Walking a nanobody through point mutations against a cyanobacterial substrate-binding protein

The target here is the peptide ABC transporter substrate-binding protein from Cyanophyceae, possibly just one domain of it. Proteins of this family generally capture peptides for import into the cell. Every structure and every outcome below was computed; nothing was measured at the bench.

Target sequence: MTTSFLANAFQTPTPSVSSSTPAEITSSREPVRVVIFGSKTGVNSTILTLYKLGFAQVNEWSPLLPSSNPGEFMSILVRYILRT

The binder is a nanobody of 125 residues, numbered straight along the chain rather than by an antibody scheme.

Starting design: EVQLQASGGGFVQPGGSLRLSCAASGYTYSLRNVGWFRQAPGKEREFVSAIIDYGGVSTYYADSVKGRFTISRDNSKNTVYLQMNSLRAEDTATYYCAPGQVFGDVYDAEGYDYWGQGTQVTVSS

Folding the sequences together gives this model.
């Protein structure tokens, strides 16, 4: 499974990675998943760049996880954003 | 600074079962990302299982334990469990748990830090 569409920007029912039910639909907040795919160094470098730009702290990201492509890795961050 | 405490080891006969527990000392961290590793005398520390929770729970197992071991988490007790069934002599080792780190590969011991004491599992044949 070699998907770079883990964030599910266009489809909520996209594969099991985005299977989180919108438990916060009835609230003012909803989850957004940010996923980085790439080599170990590419993923790590991107996380550090996003930290320097003020997007997220380094420790908010998951450990490096295997993707469906051999040799490709991913890391996941969840943000809660206002719906309204 | 946070160390995870592994417990629940013991002596068991082949085919038996044990449940290991992994808990944080104190209340500093929530146990979202925990890996289990084991080390037998004369061998390198090897990956056993991991549980990762970033918007959904994912579990990982070494091929040698798939179908026999099950990792789980009880958030109300801030404890991760490793249920070990159908134990074999080859499972004899000291078992350790540790929190996963951001840049660490989920399967690699270098991706984990703050190793605590291990718990001995002995499967006598």

In the starting model, the centre of the site was the target's loop from Trp61 to Pro66. The binder's Asn33 (CDR1) sat against Pro63, Ile52 (CDR2) against Pro63 and Leu65, and Tyr54 (CDR2) against Trp61, Ser62 and Ile76. Framework residue Tyr60 covered Leu65 and Pro66. CDR3 did the most: Val102 touched Val58 and Asn59, Phe103 filled a patch made by Asn44, Ile47, Leu48 and Val58, and Asp105 formed a salt bridge with Lys40. Gly104 and Val106 each paired backbone to backbone with Leu64, Val106 also lay on Leu65, and Tyr107 met Pro66.

The first variant carried G55Y, in CDR2, and its predicted binding was reduced. Gly55 had made only slight contact with the target's Arg33 and Val78. The model did not settle on a placement for Tyr55, so its new contacts are unknown; a likely reason is that a large ring had no room where glycine had no side chain at all.

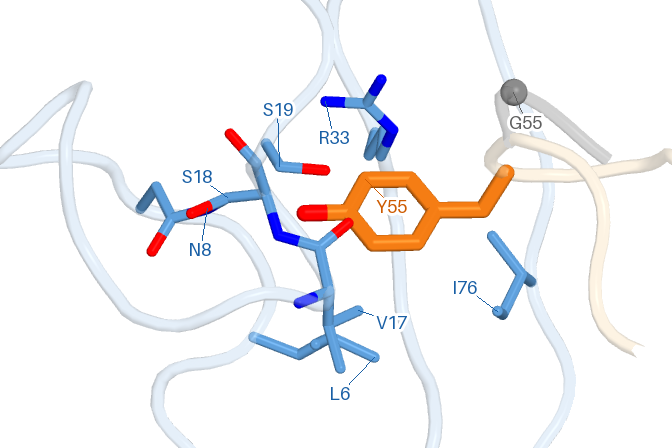
G55Y near target residues Arg33 and Ile76, laid onto the earlier pose, with the old side chain in gray, the new one in orange and the target's residues in blue. The close-ups each come from a single predicted structure, whose polar contacts are dashed; the text goes by what most predictions agree on, which may be fewer bonds.

Next came N33F/V102I/F103H, again on the starting design. It scores below its parent. The three original residues had covered Pro63, the Val58/Asn59 pair and the Phe103 patch, and no reliable pose replaced them. Histidine is more polar than phenylalanine and may suit that greasy patch less, but the three mutations cannot be separated.

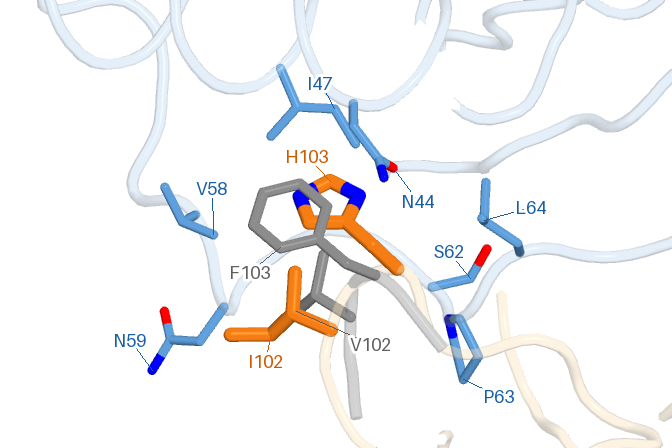
V102I and F103H laid onto the earlier pose, with target residues including Asn44, Ile47, Val58 and Pro63.

G55R returned to the CDR2 glycine, and is expected to hurt binding. The model gave no trustworthy position for the new side chain. Arginine is long and positively charged, and the target's own Arg33 is close by, so crowding and like-charge repulsion are both plausible.

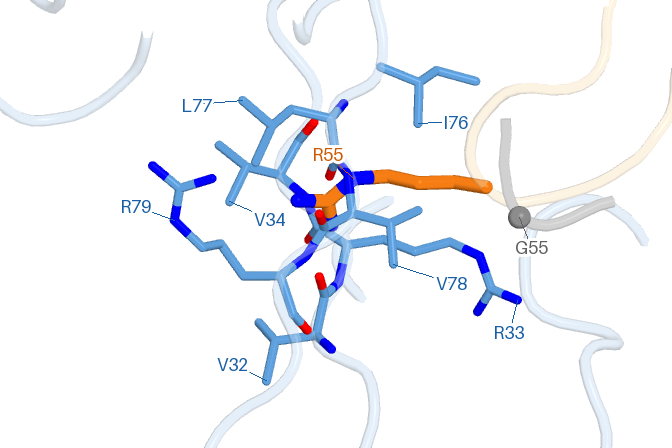
G55R laid onto the earlier pose, with target residues including Arg33, Ile76 and Val78.

N33Y, tested alone on the starting design, also came out with reduced predicted binding. Asn33 had rested on Pro63. Tyrosine often does well beside proline, yet here no dependable pose emerged; its much greater size may be the problem.

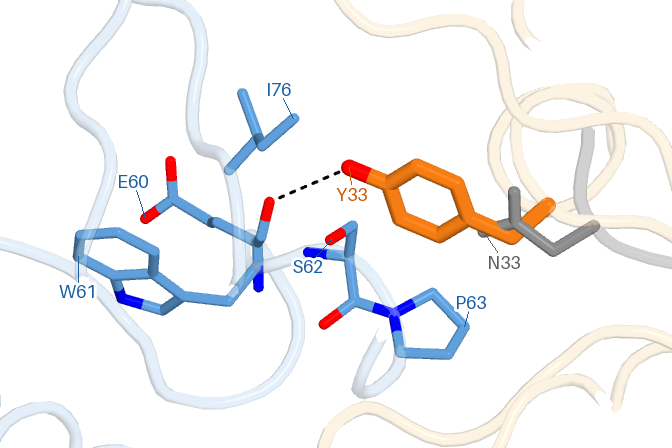
N33Y near target residues Trp61, Ser62, Pro63 and Ile76.

The variant G55P/V106T/Y107I scores below the starting design too. Val106 had offered both a backbone pairing with Leu64 and a greasy contact with Leu65, while Tyr107 had covered Pro66. With no clear pose for the variant, nothing shows which of these was lost. Threonine is more polar than valine, which may have weakened the hold on Leu65, but any of the three could be to blame.

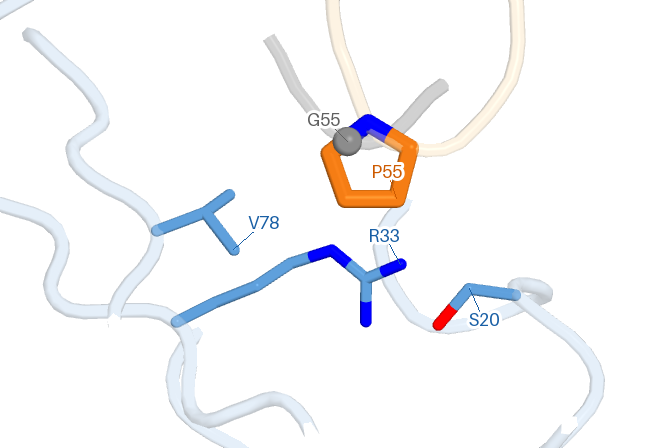
G55P laid onto the earlier pose, with target residues Ser20, Arg33 and Val78.

F103I, a single mutation in the middle of CDR3, is expected to hurt. Phe103 had been in contact with Asn44, Ile47, Leu48 and Val58, and the model could not place Ile103 with any certainty. Isoleucine is also hydrophobic, so greasiness alone does not explain the loss; its different shape, branched close to the backbone, may fit the patch less well.

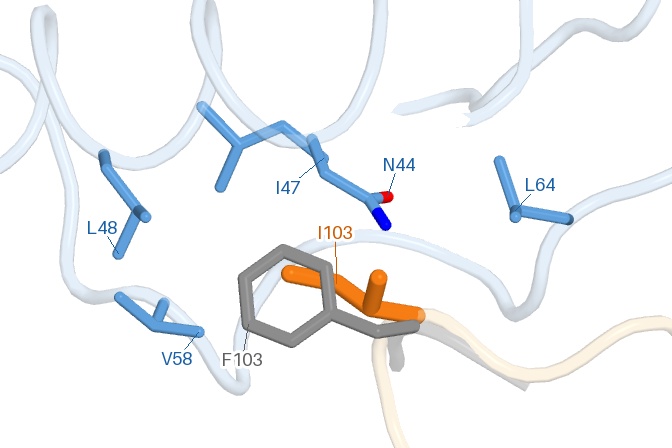
F103I laid onto the earlier pose, with target residues Asn44, Ile47, Leu48, Val58 and Leu64.

Y54K, in CDR2, gave reduced predicted binding. Tyr54 had lain against Trp61, Ser62 and Ile76, and no firm pose was found for the lysine. A flexible positive charge is probably a poor substitute for an aromatic ring beside tryptophan and isoleucine.

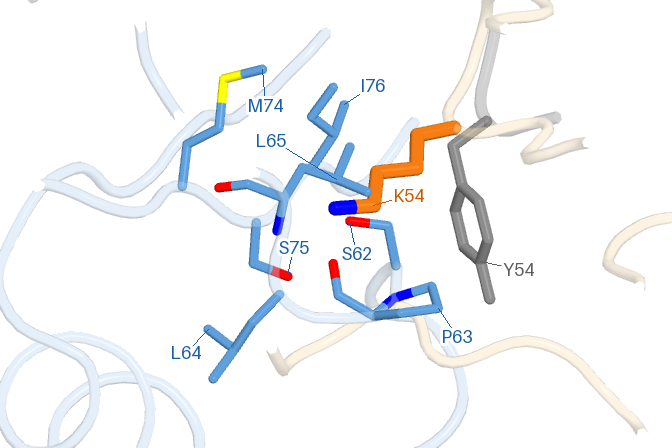
Y54K laid onto the earlier pose, with target residues including Ser62, Pro63, Leu65 and Ile76.

V102P, at the start of the CDR3 contact stretch, scores above the starting design and became the best design so far. Pro102 touched the same two residues as Val102 had, Val58 and Asn59, so the contacts do not explain the gain. Proline restricts the backbone, and a stiffer loop is one possible reason.

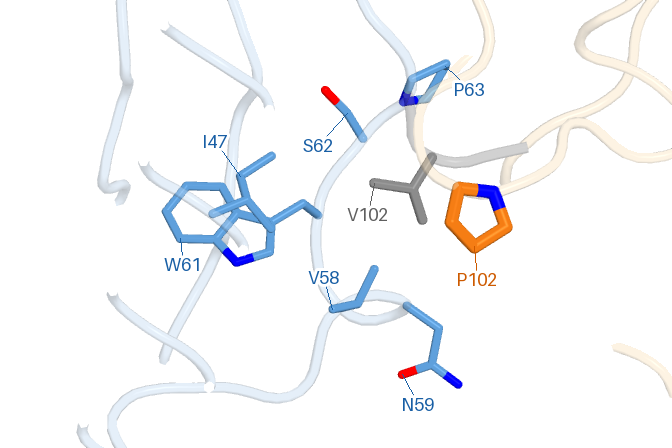
V102P with target residues including Ile47, Val58, Asn59 and Trp61.

Y54L was then tried on the V102P design, and its predicted binding was reduced. The backbone of residue 54 kept its hydrogen bond to Arg33, and Leu54 still touched Ile76 and picked up Leu65, but contact with Trp61 and Ser62 was gone. The binder also moved, with Pro102 leaving Asn59 for Ile47 and Trp61, and Phe103 losing Ile47. Losing the aromatic ring may have cost something, though the shift blurs the picture.

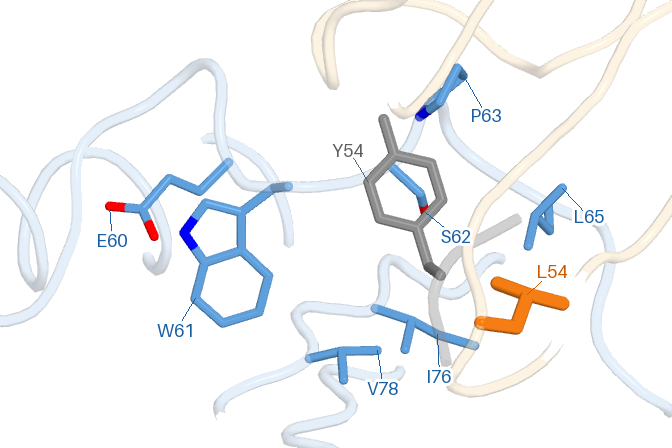
Y54L with target residues including Trp61, Ser62, Leu65 and Ile76.

G104F, also built on the V102P design, scores far above it and became the best design so far. The backbone pairing between residue 104 and Leu64 survived. In a shifted pose, Pro102 now reached Trp61 as well, and the backbone of Phe103 gained a hydrogen bond to Asn44. Those additions may account for part of the large gain; the contacts do not show what the new phenylalanine side chain itself touches.

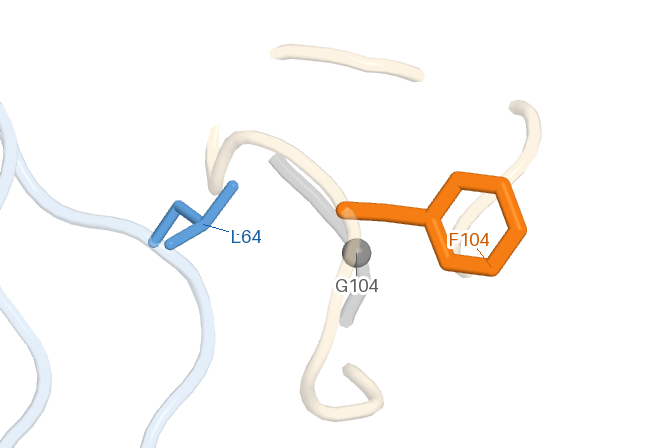
G104F with target residue Leu64, the old binder laid onto the new pose.

R32N changed a CDR1 residue in this improved design, and predicted binding was essentially unchanged. Arg32 had only brushed Val78, and Asn32 had no lasting contact with the target. The pose moved somewhat, but with so little at stake at this position, a flat result is unsurprising.

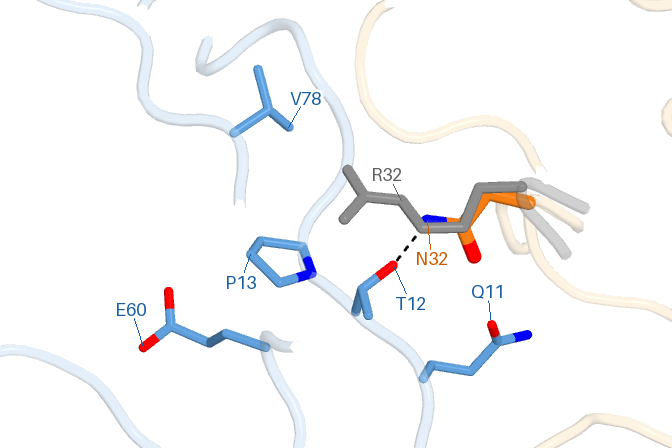
R32N with target residues including Gln11, Glu60 and Val78.

The variant I52Y/F103L/F104W scores far below the best design so far. Most contacts outlasted the change: Tyr52 still met Pro63 and Leu65, and Trp104 kept the backbone pairing with Leu64. Leu103 no longer reached Leu48, and Asn33 came away from Pro63. Those losses look small for so large a drop. Added bulk at 52 and 104 may have strained the fit, but the contacts cannot assign the blame.

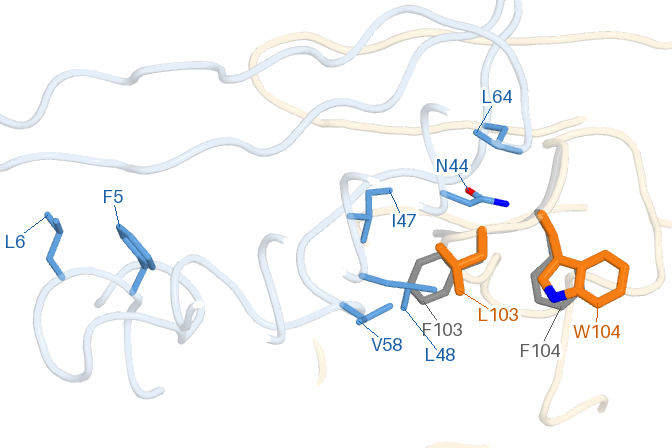
F103L and F104W with target residues including Asn44, Ile47, Val58 and Leu64.

I52F tested the CDR2 position by itself, and is expected to hurt. Phe52 touched Pro63 and Leu65 just as Ile52 had, while the pose shifted and Asn33 lost Pro63. The contacts at 52 look equivalent, so the likelier trouble is the larger ring being accommodated less comfortably.

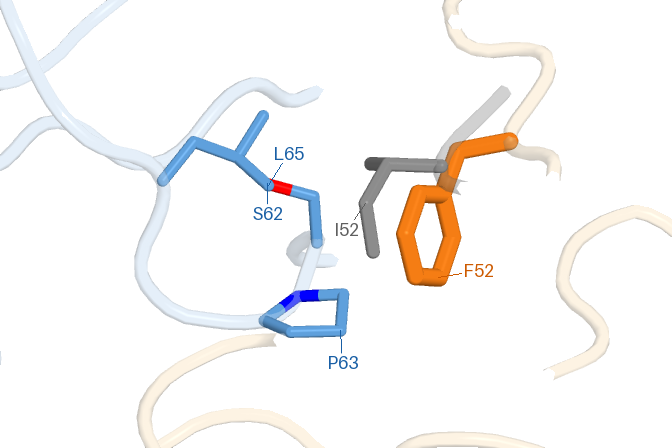
I52F with target residues Ser62, Pro63 and Leu65.

Y54R/G55K/F103L, again on the V102P/G104F design, came out with far lower predicted binding. No convincing pose was found for any of the three new residues. Two added positive charges, close to the target's Arg33 and in a largely greasy area, are a reasonable suspect, though the mutations were not separated.

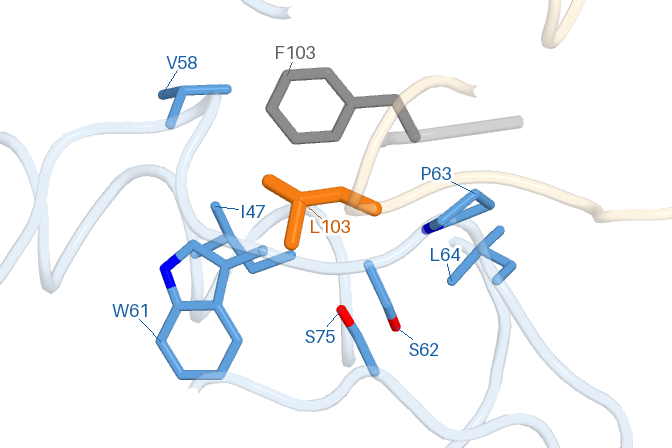
F103L laid onto the earlier pose, with target residues including Ile47, Val58, Trp61 and Pro63.

D113Y, late in CDR3, left predicted binding about the same. Neither Asp113 nor Tyr113 had any lasting contact with the target, which fits the lack of effect.

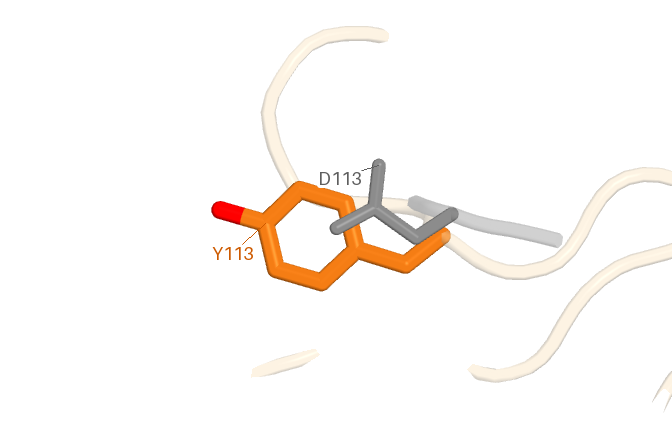
D113Y with the old binder laid onto the new pose, where no target residue is close enough to be drawn.

The variant Y54T/G100A/D105E is expected to help, and it took over as the best design so far. Thr54 kept Ile76 and the backbone hydrogen bond to Arg33 but gave up Trp61 and Ser62. Ala100 now rested on Pro63, where Gly100 had made only marginal contact. Glu105 exchanged the salt bridge with Lys40 for contact with Leu64 and Phe73. Val106 gained Pro63, while Asn33 lost it and Tyr107 lost Pro66. The small new methyl group at 100 may have helped, but the gain belongs to the set of three.

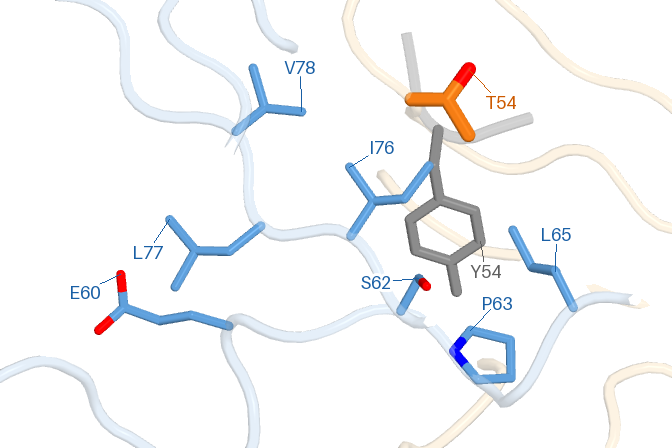
Y54T with target residues including Ser62, Leu65, Ile76 and Val78.

F103L was next made alone on this new design, and predicted binding was unchanged. Leu103 kept Asn44, Ile47, Val58 and the backbone hydrogen bond to Asn44, losing only Leu48. Leucine is greasy and flexible enough, it seems, to fill most of the same patch.

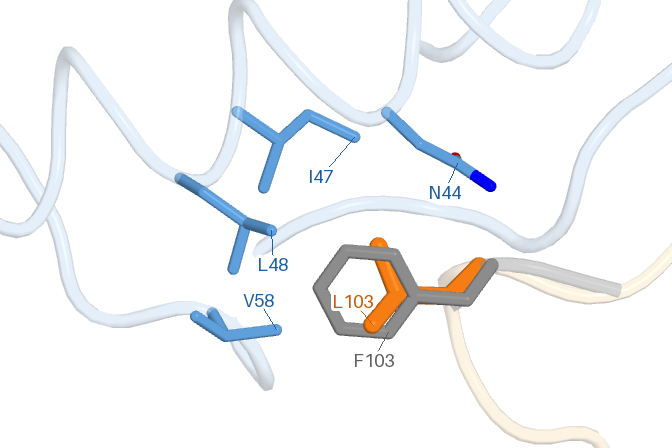
F103L with target residues Asn44, Ile47, Leu48 and Val58.

E105F, on the same parent, also scored about level with it. Phe105 held Leu64 and Phe73 and added Leu65 and Pro66, and the binder's Asp108 formed a salt bridge with Lys40. Against that, Pro102 lost Asn59 and Trp61. The gains and losses may simply have cancelled out.

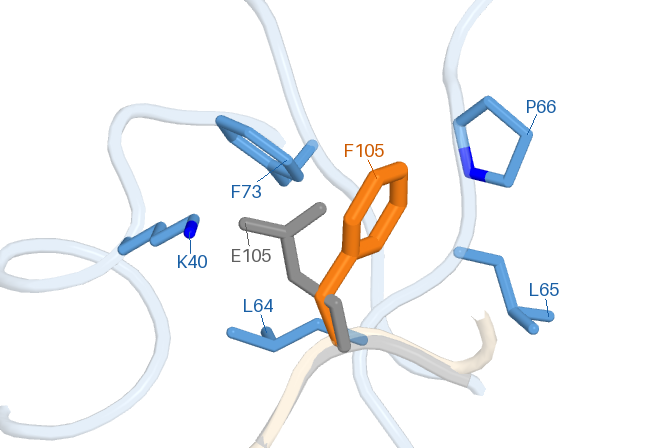
E105F with target residues Lys40, Leu64, Leu65, Pro66 and Phe73.

The overall best is therefore the starting design plus Y54T/G100A/V102P/G104F/D105E, predicted to bind far better than the starting point.

Final design: EVQLQASGGGFVQPGGSLRLSCAASGYTYSLRNVGWFRQAPGKEREFVSAIIDTGGVSTYYADSVKGRFTISRDNSKNTVYLQMNSLRAEDTATYYCAPAQPFFEVYDAEGYDYWGQGTQVTVSS

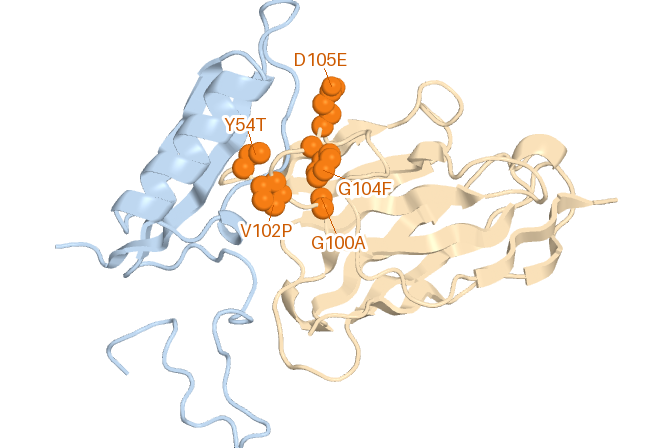
The whole final complex, with the target in pale blue, the binder in pale orange and the side chains that differ from the start as orange spheres.

What does this target want from a binder? The predictions favor a CDR3 that pairs its backbone with Leu64, through residues 104 and 106, and surrounds that pairing with hydrophobic side chains. At 103, phenylalanine or leucine serves the patch of Ile47 and Val58, whereas isoleucine was predicted to be worse. Proline at 102 and phenylalanine at 104 were each favored on their own, even though the contacts explain them only partly. At 105, glutamate and phenylalanine came out level, so a salt bridge from that position to Lys40 does not look essential.

In CDR2, keep isoleucine at 52, facing Pro63 and Leu65, since phenylalanine there was predicted to cost binding. Keep glycine at 55: tyrosine and arginine each hurt alone, and proline and lysine appeared only in combinations that did worse. At 54, lysine and leucine were unfavorable in place of tyrosine; threonine is acceptable alongside alanine at 100 and glutamate at 105, but was never tested alone. In CDR1, avoid tyrosine at 33, while position 32 seems forgiving. Overall, the predictions favor compact, greasy contacts around Pro63 to Leu65, and advise against extra bulk or positive charge in the part of CDR2 near Arg33.